Client: The target is an amidohydrolase-related domain-containing protein from Hypsizygus marmoreus.

Target sequence: MSVKVCGYLVNEEAVLQHGIQMGLGTDGDMYTRSDTMCDSFIDIMGRAGLLGHARWVGVMVKGELRRCIALGNNDPYDYLPMPSREKIDQLKKVLHIEKEPRWYIYA

Starting nanobody, numbered sequentially: QVQLQESGGGLVEAGGSLRLSCLGSGLYFSLRLFGWFRQAPGKEREFVASIFYKSINTNYADSVKGRFTISRDNAKNTVYLQMSSLKPEDTAVYYCAGINPKGEFVWGQGTQVTVSS

Predicted starting complex, target first:
Amino acid sequence: MSVKVCGYLVNEEAVLQHGIQMGLGTDGDMYTRSDTMCDSFIDIMGRAGLLGHARWVGVMVKGELRRCIALGNNDPYDYLPMPSREKIDQLKKVLHIEKEPRWYIYA
Amino acid sequence: QVQLQESGGGLVEAGGSLRLSCLGSGLYFSLRLFGWFRQAPGKEREFVASIFYKSINTNYADSVKGRFTISRDNAKNTVYLQMSSLKPEDTAVYYCAGINPKGEFVWGQGTQVTVSS
Repeated sequence: MSVKVCGYLVNEEAVLQHGIQMGLGTDGDMYTRSDTMCDSFIDIMGRAGLLGHARWVGVMVKGELRRCIALGNNDPYDYLPMPSREKIDQLKKVLHIEKEPRWYIYA
Repeated sequence: QVQLQESGGGLVEAGGSLRLSCLGSGLYFSLRLFGWFRQAPGKEREFVASIFYKSINTNYADSVKGRFTISRDNAKNTVYLQMSSLKPEDTAVYYCAGINPKGEFVWGQGTQVTVSS
């Protein structure tokens, strides 16, 4: 049984811009961008009520490694149940996304 | 690994003040966000305040705004919660927490705060 996660693929530029607008960091070299995006991501999860639940993980999409905001999984050794509809809807508002979360293969 | 240990709890009269400390050990610098949470008997754990490791950005629950101040001293691996104008409803076990880059919590063991009328 392959381990899968359910969530949203990360738009890295959008996450970076959110972090800059919230005063959590700056644009710059690869390290600086990554650092800003990390704190931005934590801020986004907090706004959606998903802090401590949602995870930032790697997934495989058409052979490429992508980052995913994982909301749930089917891993029997590290199970993550899907959050409430309310929290999913709040995340959609924070990310300006109308699509439902999808399942991806864990990287 | 990171370990967090709270201190500074105790018994205080309503209107009084307390300062909680949260001392970290291990890979403390790996944590991105620090917070205080509290849990009264029979209630769910609730958010109190948070502060980022690298920035001055703070957040507070509405119930504590203007009365509590979160701060940090990264050189000492310590986060503080200055509580003032304490009320009996602030009585709870207060937990320090940290968030790692993966978004996972690291929890302390808690310190009791009791506010008498």

Consultant: All structures and binding effects here are computed estimates, untested by experiment.

Client: Does changing the binder with p.Phe52Leu and p.Pro101Ile favour binding?

Consultant: The pair is predicted to disfavour it strongly. In CDR2, Phe52 lies against target Leu24, Asp39, Ile42 and Asp43, while CDR3's Pro101 only grazes the target. The variant has no reliable pose, perhaps because leucine cannot cover the ring's broad footprint.

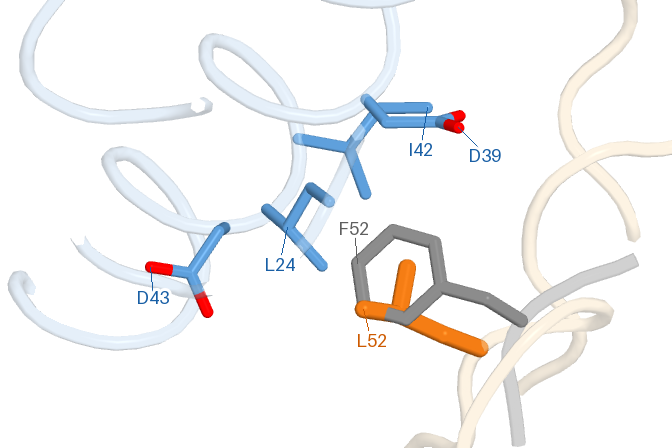
The p.Phe52Leu change beside target Leu24, Asp39, Ile42 and Asp43, with the old side chain gray, the new orange and the target blue. In every panel, a dashed line is a polar contact in that particular model; the text counts only contacts that most of the models share.

Client: How do p.Leu33Phe and p.Phe105Glu affect recognition?

Consultant: Predicted recognition suffers badly, with no dependable placement. CDR1's Leu33 normally meets target Ile42, and CDR3's Phe105 meets target Leu51 and Gly52. Extra bulk at 33 or charge at 105 may suit these nonpolar contacts poorly.

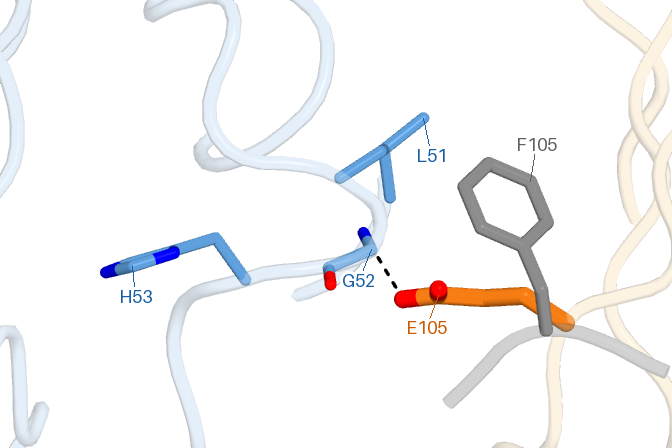
The p.Phe105Glu change near target Leu51, Gly52 and His53.

Client: Do p.Ser55Thr and p.Phe105Met bring stronger binding?

Consultant: Yes, stronger binding is predicted, and this becomes the reference. In CDR2, threonine's extra methyl may help it settle against target Leu24, which serine only brushes. Flexible, nonpolar Met105 keeps the ring's contacts, and binder Lys102 gains a backbone hydrogen bond with target Trp56.

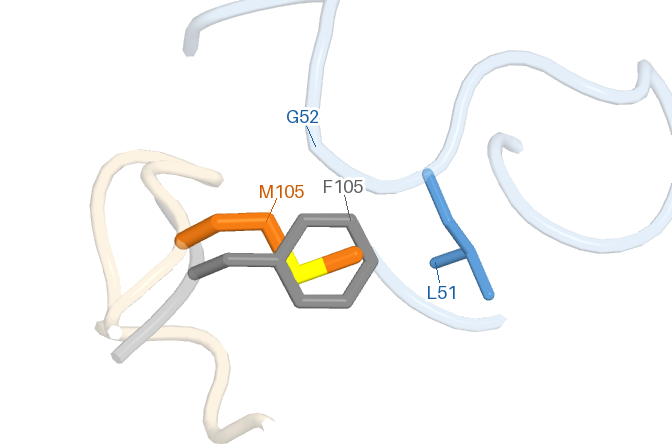
The p.Phe105Met change against target Leu51 and Gly52.

Client: Comment on p.Phe52Asn, p.Lys54Arg, p.Pro101Ala and p.Gly103Pro together.

Consultant: They heavily disfavour modelled binding, and no convincing pose emerges. Besides the Phe52 ring, they replace Lys54, salt-bridged to target Asp35, and Pro101, now resting on target Cys38. Proline also constrains CDR3, so several causes are plausible.

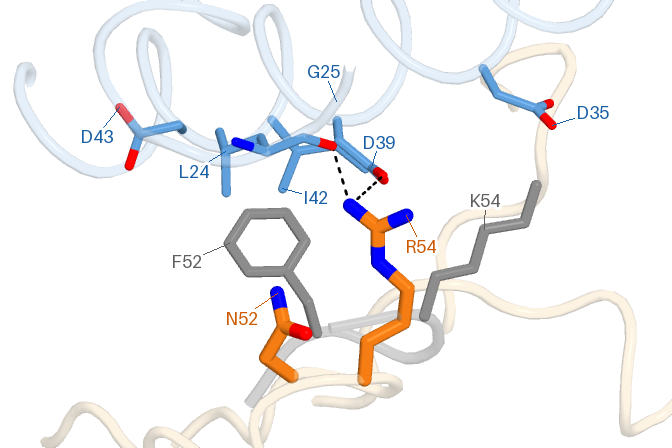
The p.Lys54Arg and p.Phe52Asn changes near target Leu24, Asp35, Asp39 and Ile42.

Client: What happens to recognition with p.Arg32Ser and p.Gly103Ser?

Consultant: It falls sharply in the prediction, leaving the pose uncertain. CDR1's Arg32 forms salt bridges with target Asp35 and Asp39, bonds to Asp35's backbone and lies along Cys38 and Ile42. Serine lacks that reach and charge, which probably matters more than replacing the lightly engaged Gly103.

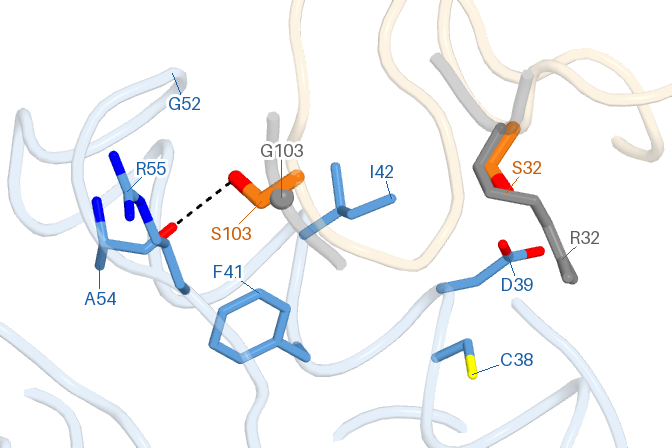
The p.Arg32Ser and p.Gly103Ser changes near target Asp39, Phe41 and Ile42.

Client: Do p.Arg32His and p.Lys102Asp beat the reference?

Consultant: No, predicted binding weakens. His32 hydrogen-bonds to target Asp39 and touches Ile42, but both salt bridges go, as expected for a shorter, mostly neutral side chain. Binder Asp102 retains the backbone bond to target Trp56, while Met105 loses target Leu51.

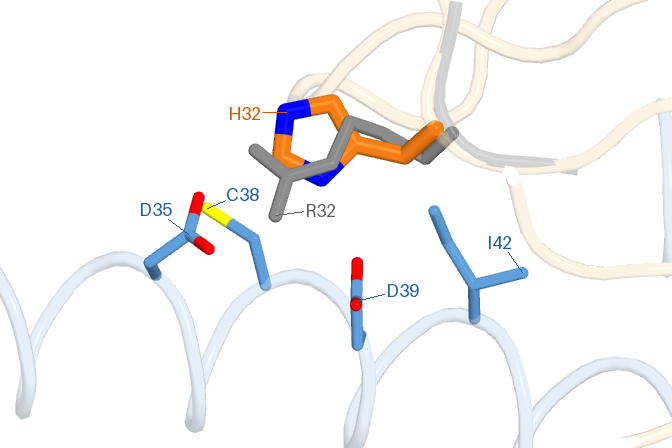
The p.Arg32His change beside target Asp35, Cys38, Asp39 and Ile42.

Client: Are p.Arg32Leu and p.Lys102Phe favourable?

Consultant: They are computed to be very unfavourable, with no trustworthy pose. Leucine offers the target's aspartates neither charge nor hydrogen bonds. Lys102 bonds through its backbone, so the effect of replacing that side chain is less clear.

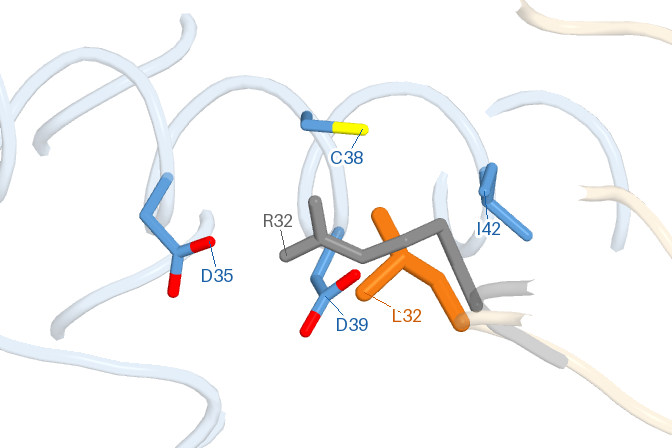
The p.Arg32Leu change, overlaid on the earlier pose, near target Asp35 and Asp39.

Client: Help me understand recognition with p.Lys54Tyr and p.Asn57Gly.

Consultant: Predicted recognition suffers. Neither new CDR2 residue holds a steady contact. Neutral Tyr54 gives up the salt bridge to target Asp35, and Gly57 has no side chain to replace asparagine's contact with target Leu24 or its bond to Met22's backbone.

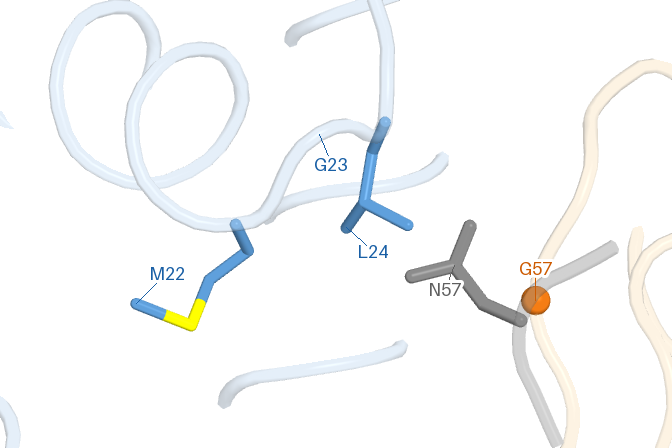
The p.Asn57Gly change near target Met22, Gly23 and Leu24.

Client: Is binding stronger with p.Leu33Ile and p.Gly103Leu?

Consultant: No, it is expected to be much weaker. Ile33 keeps target Ile42 but loses Leu51, which Leu33 reaches in the reference. Leu103 gains target Phe41, Ile42 and Trp56, yet binder residues 101, 102 and 105 each lose a contact, suggesting that its bulk displaces CDR3.

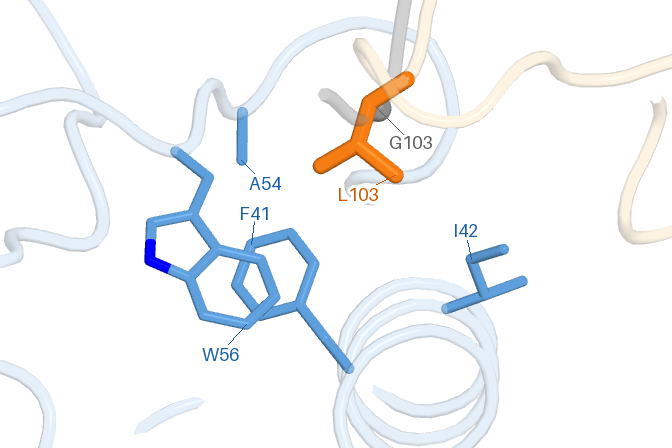
The p.Gly103Leu change among target Phe41, Ile42, Ala54 and Trp56.

Client: Comment on p.Asn57Ile, p.Ile99Phe, p.Lys102Trp and p.Gly103Phe.

Consultant: Together they greatly disfavour predicted binding. Ile57 keeps target Leu24 without the Met22 bond, and binder Thr55 loses Leu24. Phe99 retains target Ile42 and Leu51, Trp102 swaps the backbone bond for packing on target Trp56, and Phe103 finds no stable partner. Three new aromatics may crowd CDR3.

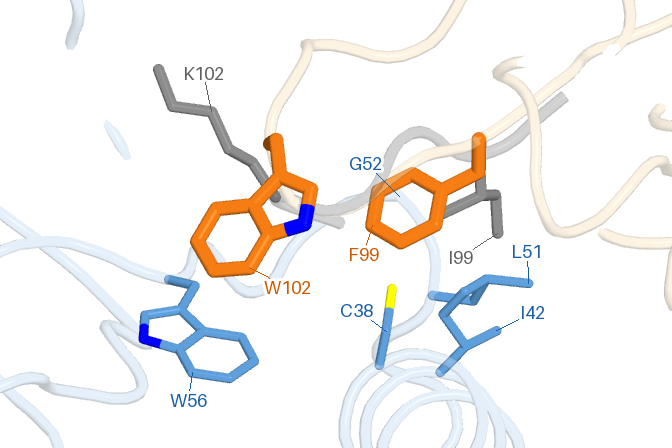
The p.Ile99Phe and p.Lys102Trp changes near target Ile42, Leu51 and Trp56.

Client: How is recognition with p.Phe52Leu, p.Lys54Pro, p.Thr55Ile and p.Met105Thr?

Consultant: Far poorer in the model, which cannot place the binder reliably. The Phe52 ring and Lys54's charge disappear together, and residues touching target Leu24 and Leu51 also change, so no single cause can be picked out.

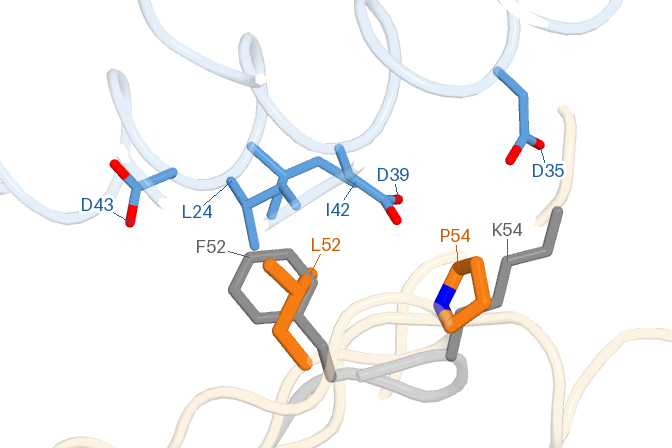
The p.Phe52Leu and p.Lys54Pro changes, overlaid on the earlier pose, near target Leu24, Asp35 and Asp39.

Client: Do p.Ile56Gly and p.Asn57Val strengthen binding?

Consultant: Yes, much stronger binding is predicted, making this the reference. Val57 sits against target Leu24 without the Met22 bond, and binder Lys54 gains a hydrogen bond to Leu24's backbone. Binder position 56 has no steady contact before or after. Glycine might let CDR2 relax, but the contacts hardly explain so large a gain.

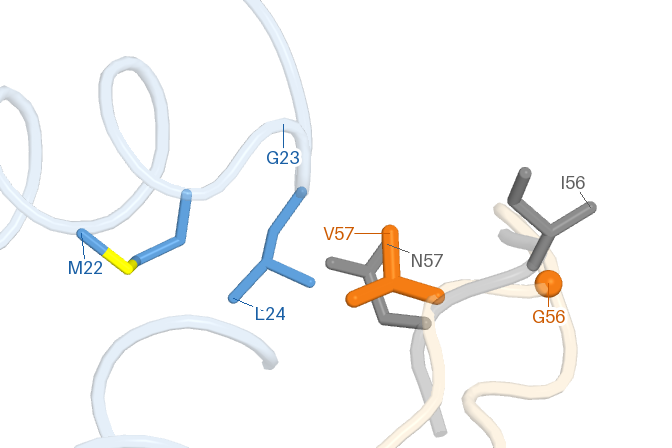
The p.Asn57Val and p.Ile56Gly changes near target Met22, Gly23 and Leu24.

Client: Do p.Leu33Phe, p.Phe52Trp, p.Thr55Lys and p.Glu104Gln favour binding?

Consultant: They strongly disfavour it in the prediction, and no credible pose remains. Binder residues 33 and 52 share target Ile42, so enlarging both may overfill that space. Lys55 puts a charge where threonine meets target Leu24, while Glu104 is only marginally involved.

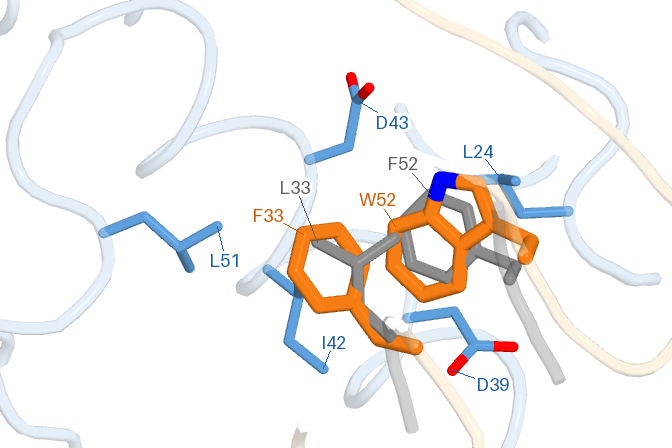
The p.Phe52Trp and p.Leu33Phe changes around target Leu24, Ile42 and Leu51.

Client: What do p.Phe52Leu and p.Asn59Ile do to recognition?

Consultant: Modelled recognition drops steeply, again without a settled pose. CDR2's Asn59 only skims target Asp43, so losing the Phe52 ring is the likelier cause, though isoleucine is also a poor partner for aspartate.

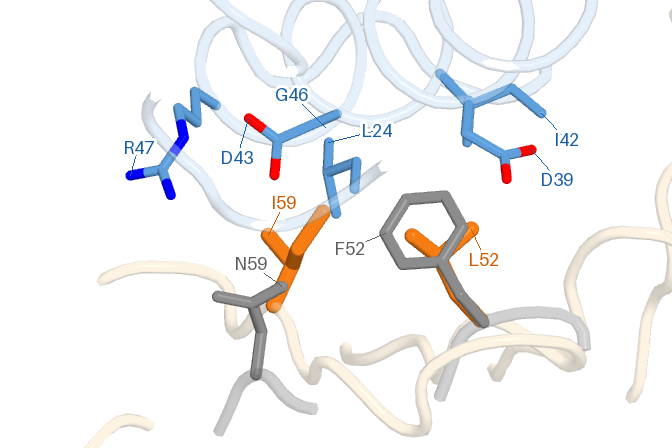
The p.Phe52Leu and p.Asn59Ile changes near target Leu24, Ile42 and Asp43.

Client: Do p.Tyr28Ile, p.Asn100Asp, p.Lys102Arg and p.Gly103Asn give stronger binding?

Consultant: Yes, predicted binding improves, and this is the new reference. Where glycine makes only glancing contact, Asn103 nestles against target Phe41, Met45 and Leu51 and hydrogen-bonds to the backbone of Leu50, Gly52 and Ala54. Its amide appears well suited to that loop, although the round doesn't isolate it.

Binder positions 28 and 100 make little or no contact either way. Binder Asn59 gains a bond to target Asp43, while Arg102 and Arg32 lose the bonds to the target's backbone.

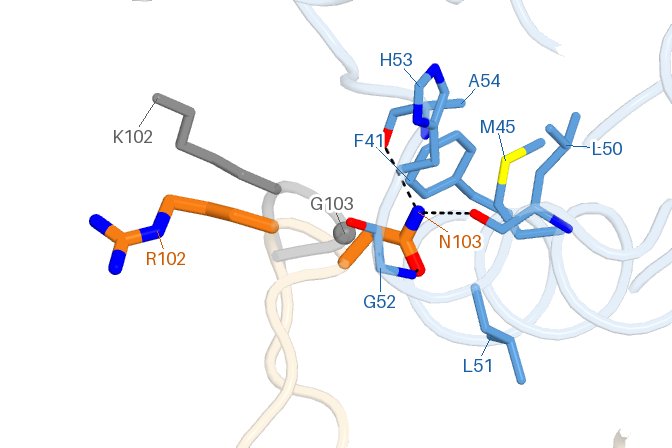
The p.Gly103Asn and p.Lys102Arg changes near target Phe41, Met45 and the Leu50 to Ala54 loop.

Client: Comment on p.Leu33Tyr with p.Lys54Arg.

Consultant: They disfavour predicted binding. Tyr33 keeps target Ile42 and Leu51. Arg54 moves the salt bridge from target Asp35 to Asp39, still touching Asp35 and bonding to Leu24's backbone. Binder Arg32 regains its backbone bond, while Asn59 loses target Asp43. These trades don't clearly explain the decline.

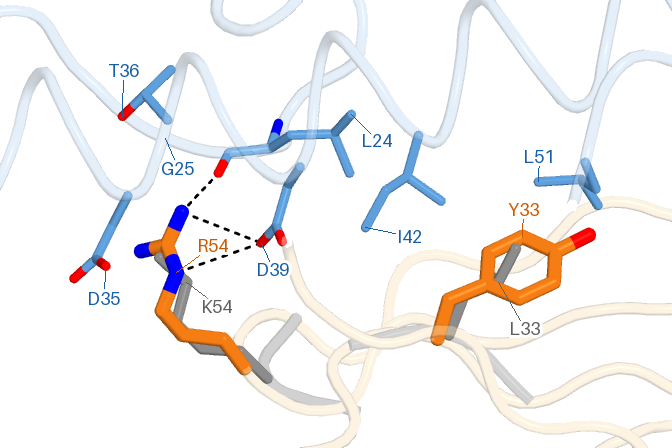
The p.Lys54Arg and p.Leu33Tyr changes near target Asp35, Asp39, Ile42 and Leu51.

Client: How do p.Ile99Val and p.Asn103Leu affect recognition?

Consultant: It is expected to suffer. Val99 retains target Ile42 and Leu51, though binder Leu33 loses Leu51 and Arg32 recovers its backbone bond. Leu103 touches target Phe41, Ile42, Met45 and Trp56 but makes none of asparagine's hydrogen bonds, suggesting that nonpolar contact alone cannot replace them.

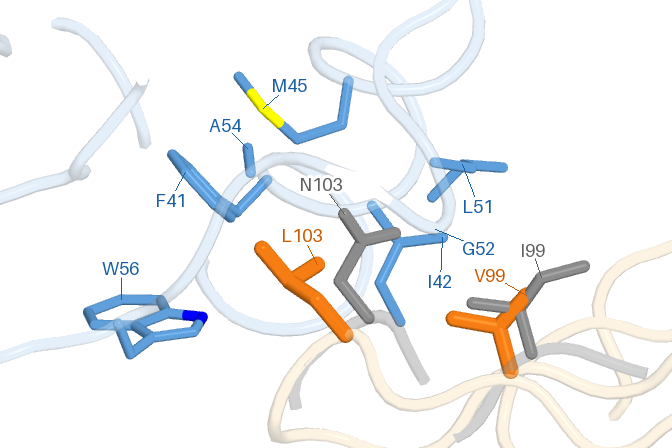
The p.Asn103Leu and p.Ile99Val changes near target Phe41, Ile42, Met45 and Leu51.

Client: Do p.Phe52Gln and p.Met105Trp bind more strongly than the reference?

Consultant: No, predicted binding weakens greatly. Gln52 keeps target Leu24 and bonds to Asp39's backbone but loses Ile42 and Asp43, while Trp105 retains only target Gly52. Binder Val57, Asn59 and Ile99 also lose contacts. Gains at binder Arg32 and Phe37 apparently cannot offset the reduced nonpolar packing.

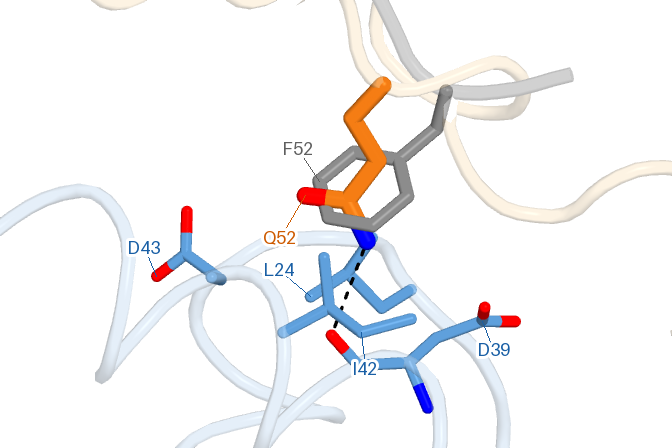
The p.Phe52Gln change beside target Leu24, Asp39, Ile42 and Asp43.

Client: Which design is best overall?

Consultant: The round 15 design, which also carries the changes from rounds 3 and 12. It has a confidently modelled interface and is predicted to bind far better than the start.

Final sequence: QVQLQESGGGLVEAGGSLRLSCLGSGLIFSLRLFGWFRQAPGKEREFVASIFYKTGVTNYADSVKGRFTISRDNAKNTVYLQMSSLKPEDTAVYYCAGIDPRNEMVWGQGTQVTVSS

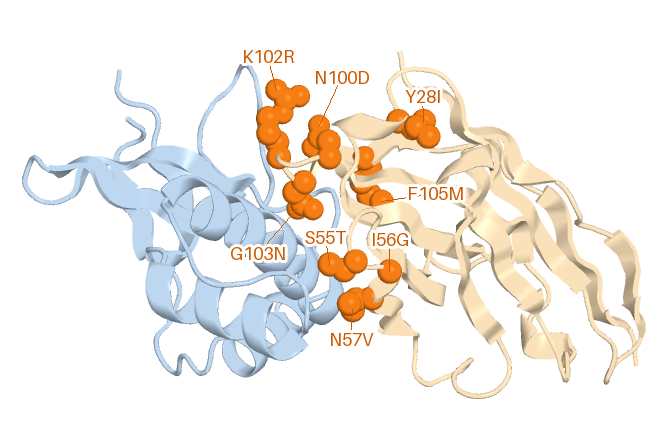
The final complex, with the target pale blue, the binder pale orange and side chains differing from the start as orange spheres.

Client: What does this target want from a binder?

Consultant: The predictions favour positive charge from binder Arg32 and Lys54 against the helical target residues Asp35 and Asp39, and the Phe52 ring spanning target Leu24 and Ile42. Medium-sized nonpolar side chains, binder Leu33, Ile99 and Met105, cover the patch around target Ile42 and Leu51. Compact binder Thr55 and Val57 meet target Leu24, with glycine between them. Binder Asn103 supplies hydrogen bonds to the target's Leu50 to Ala54 loop, with support from Asn59 at target Asp43 and Pro101 at target Cys38.

The predictions argue against replacing binder Arg32 or Phe52, removing the charge at 54, putting aromatics at 33, or placing bulky hydrophobes at 103. Every round combines changes, so each single-position preference remains an inference.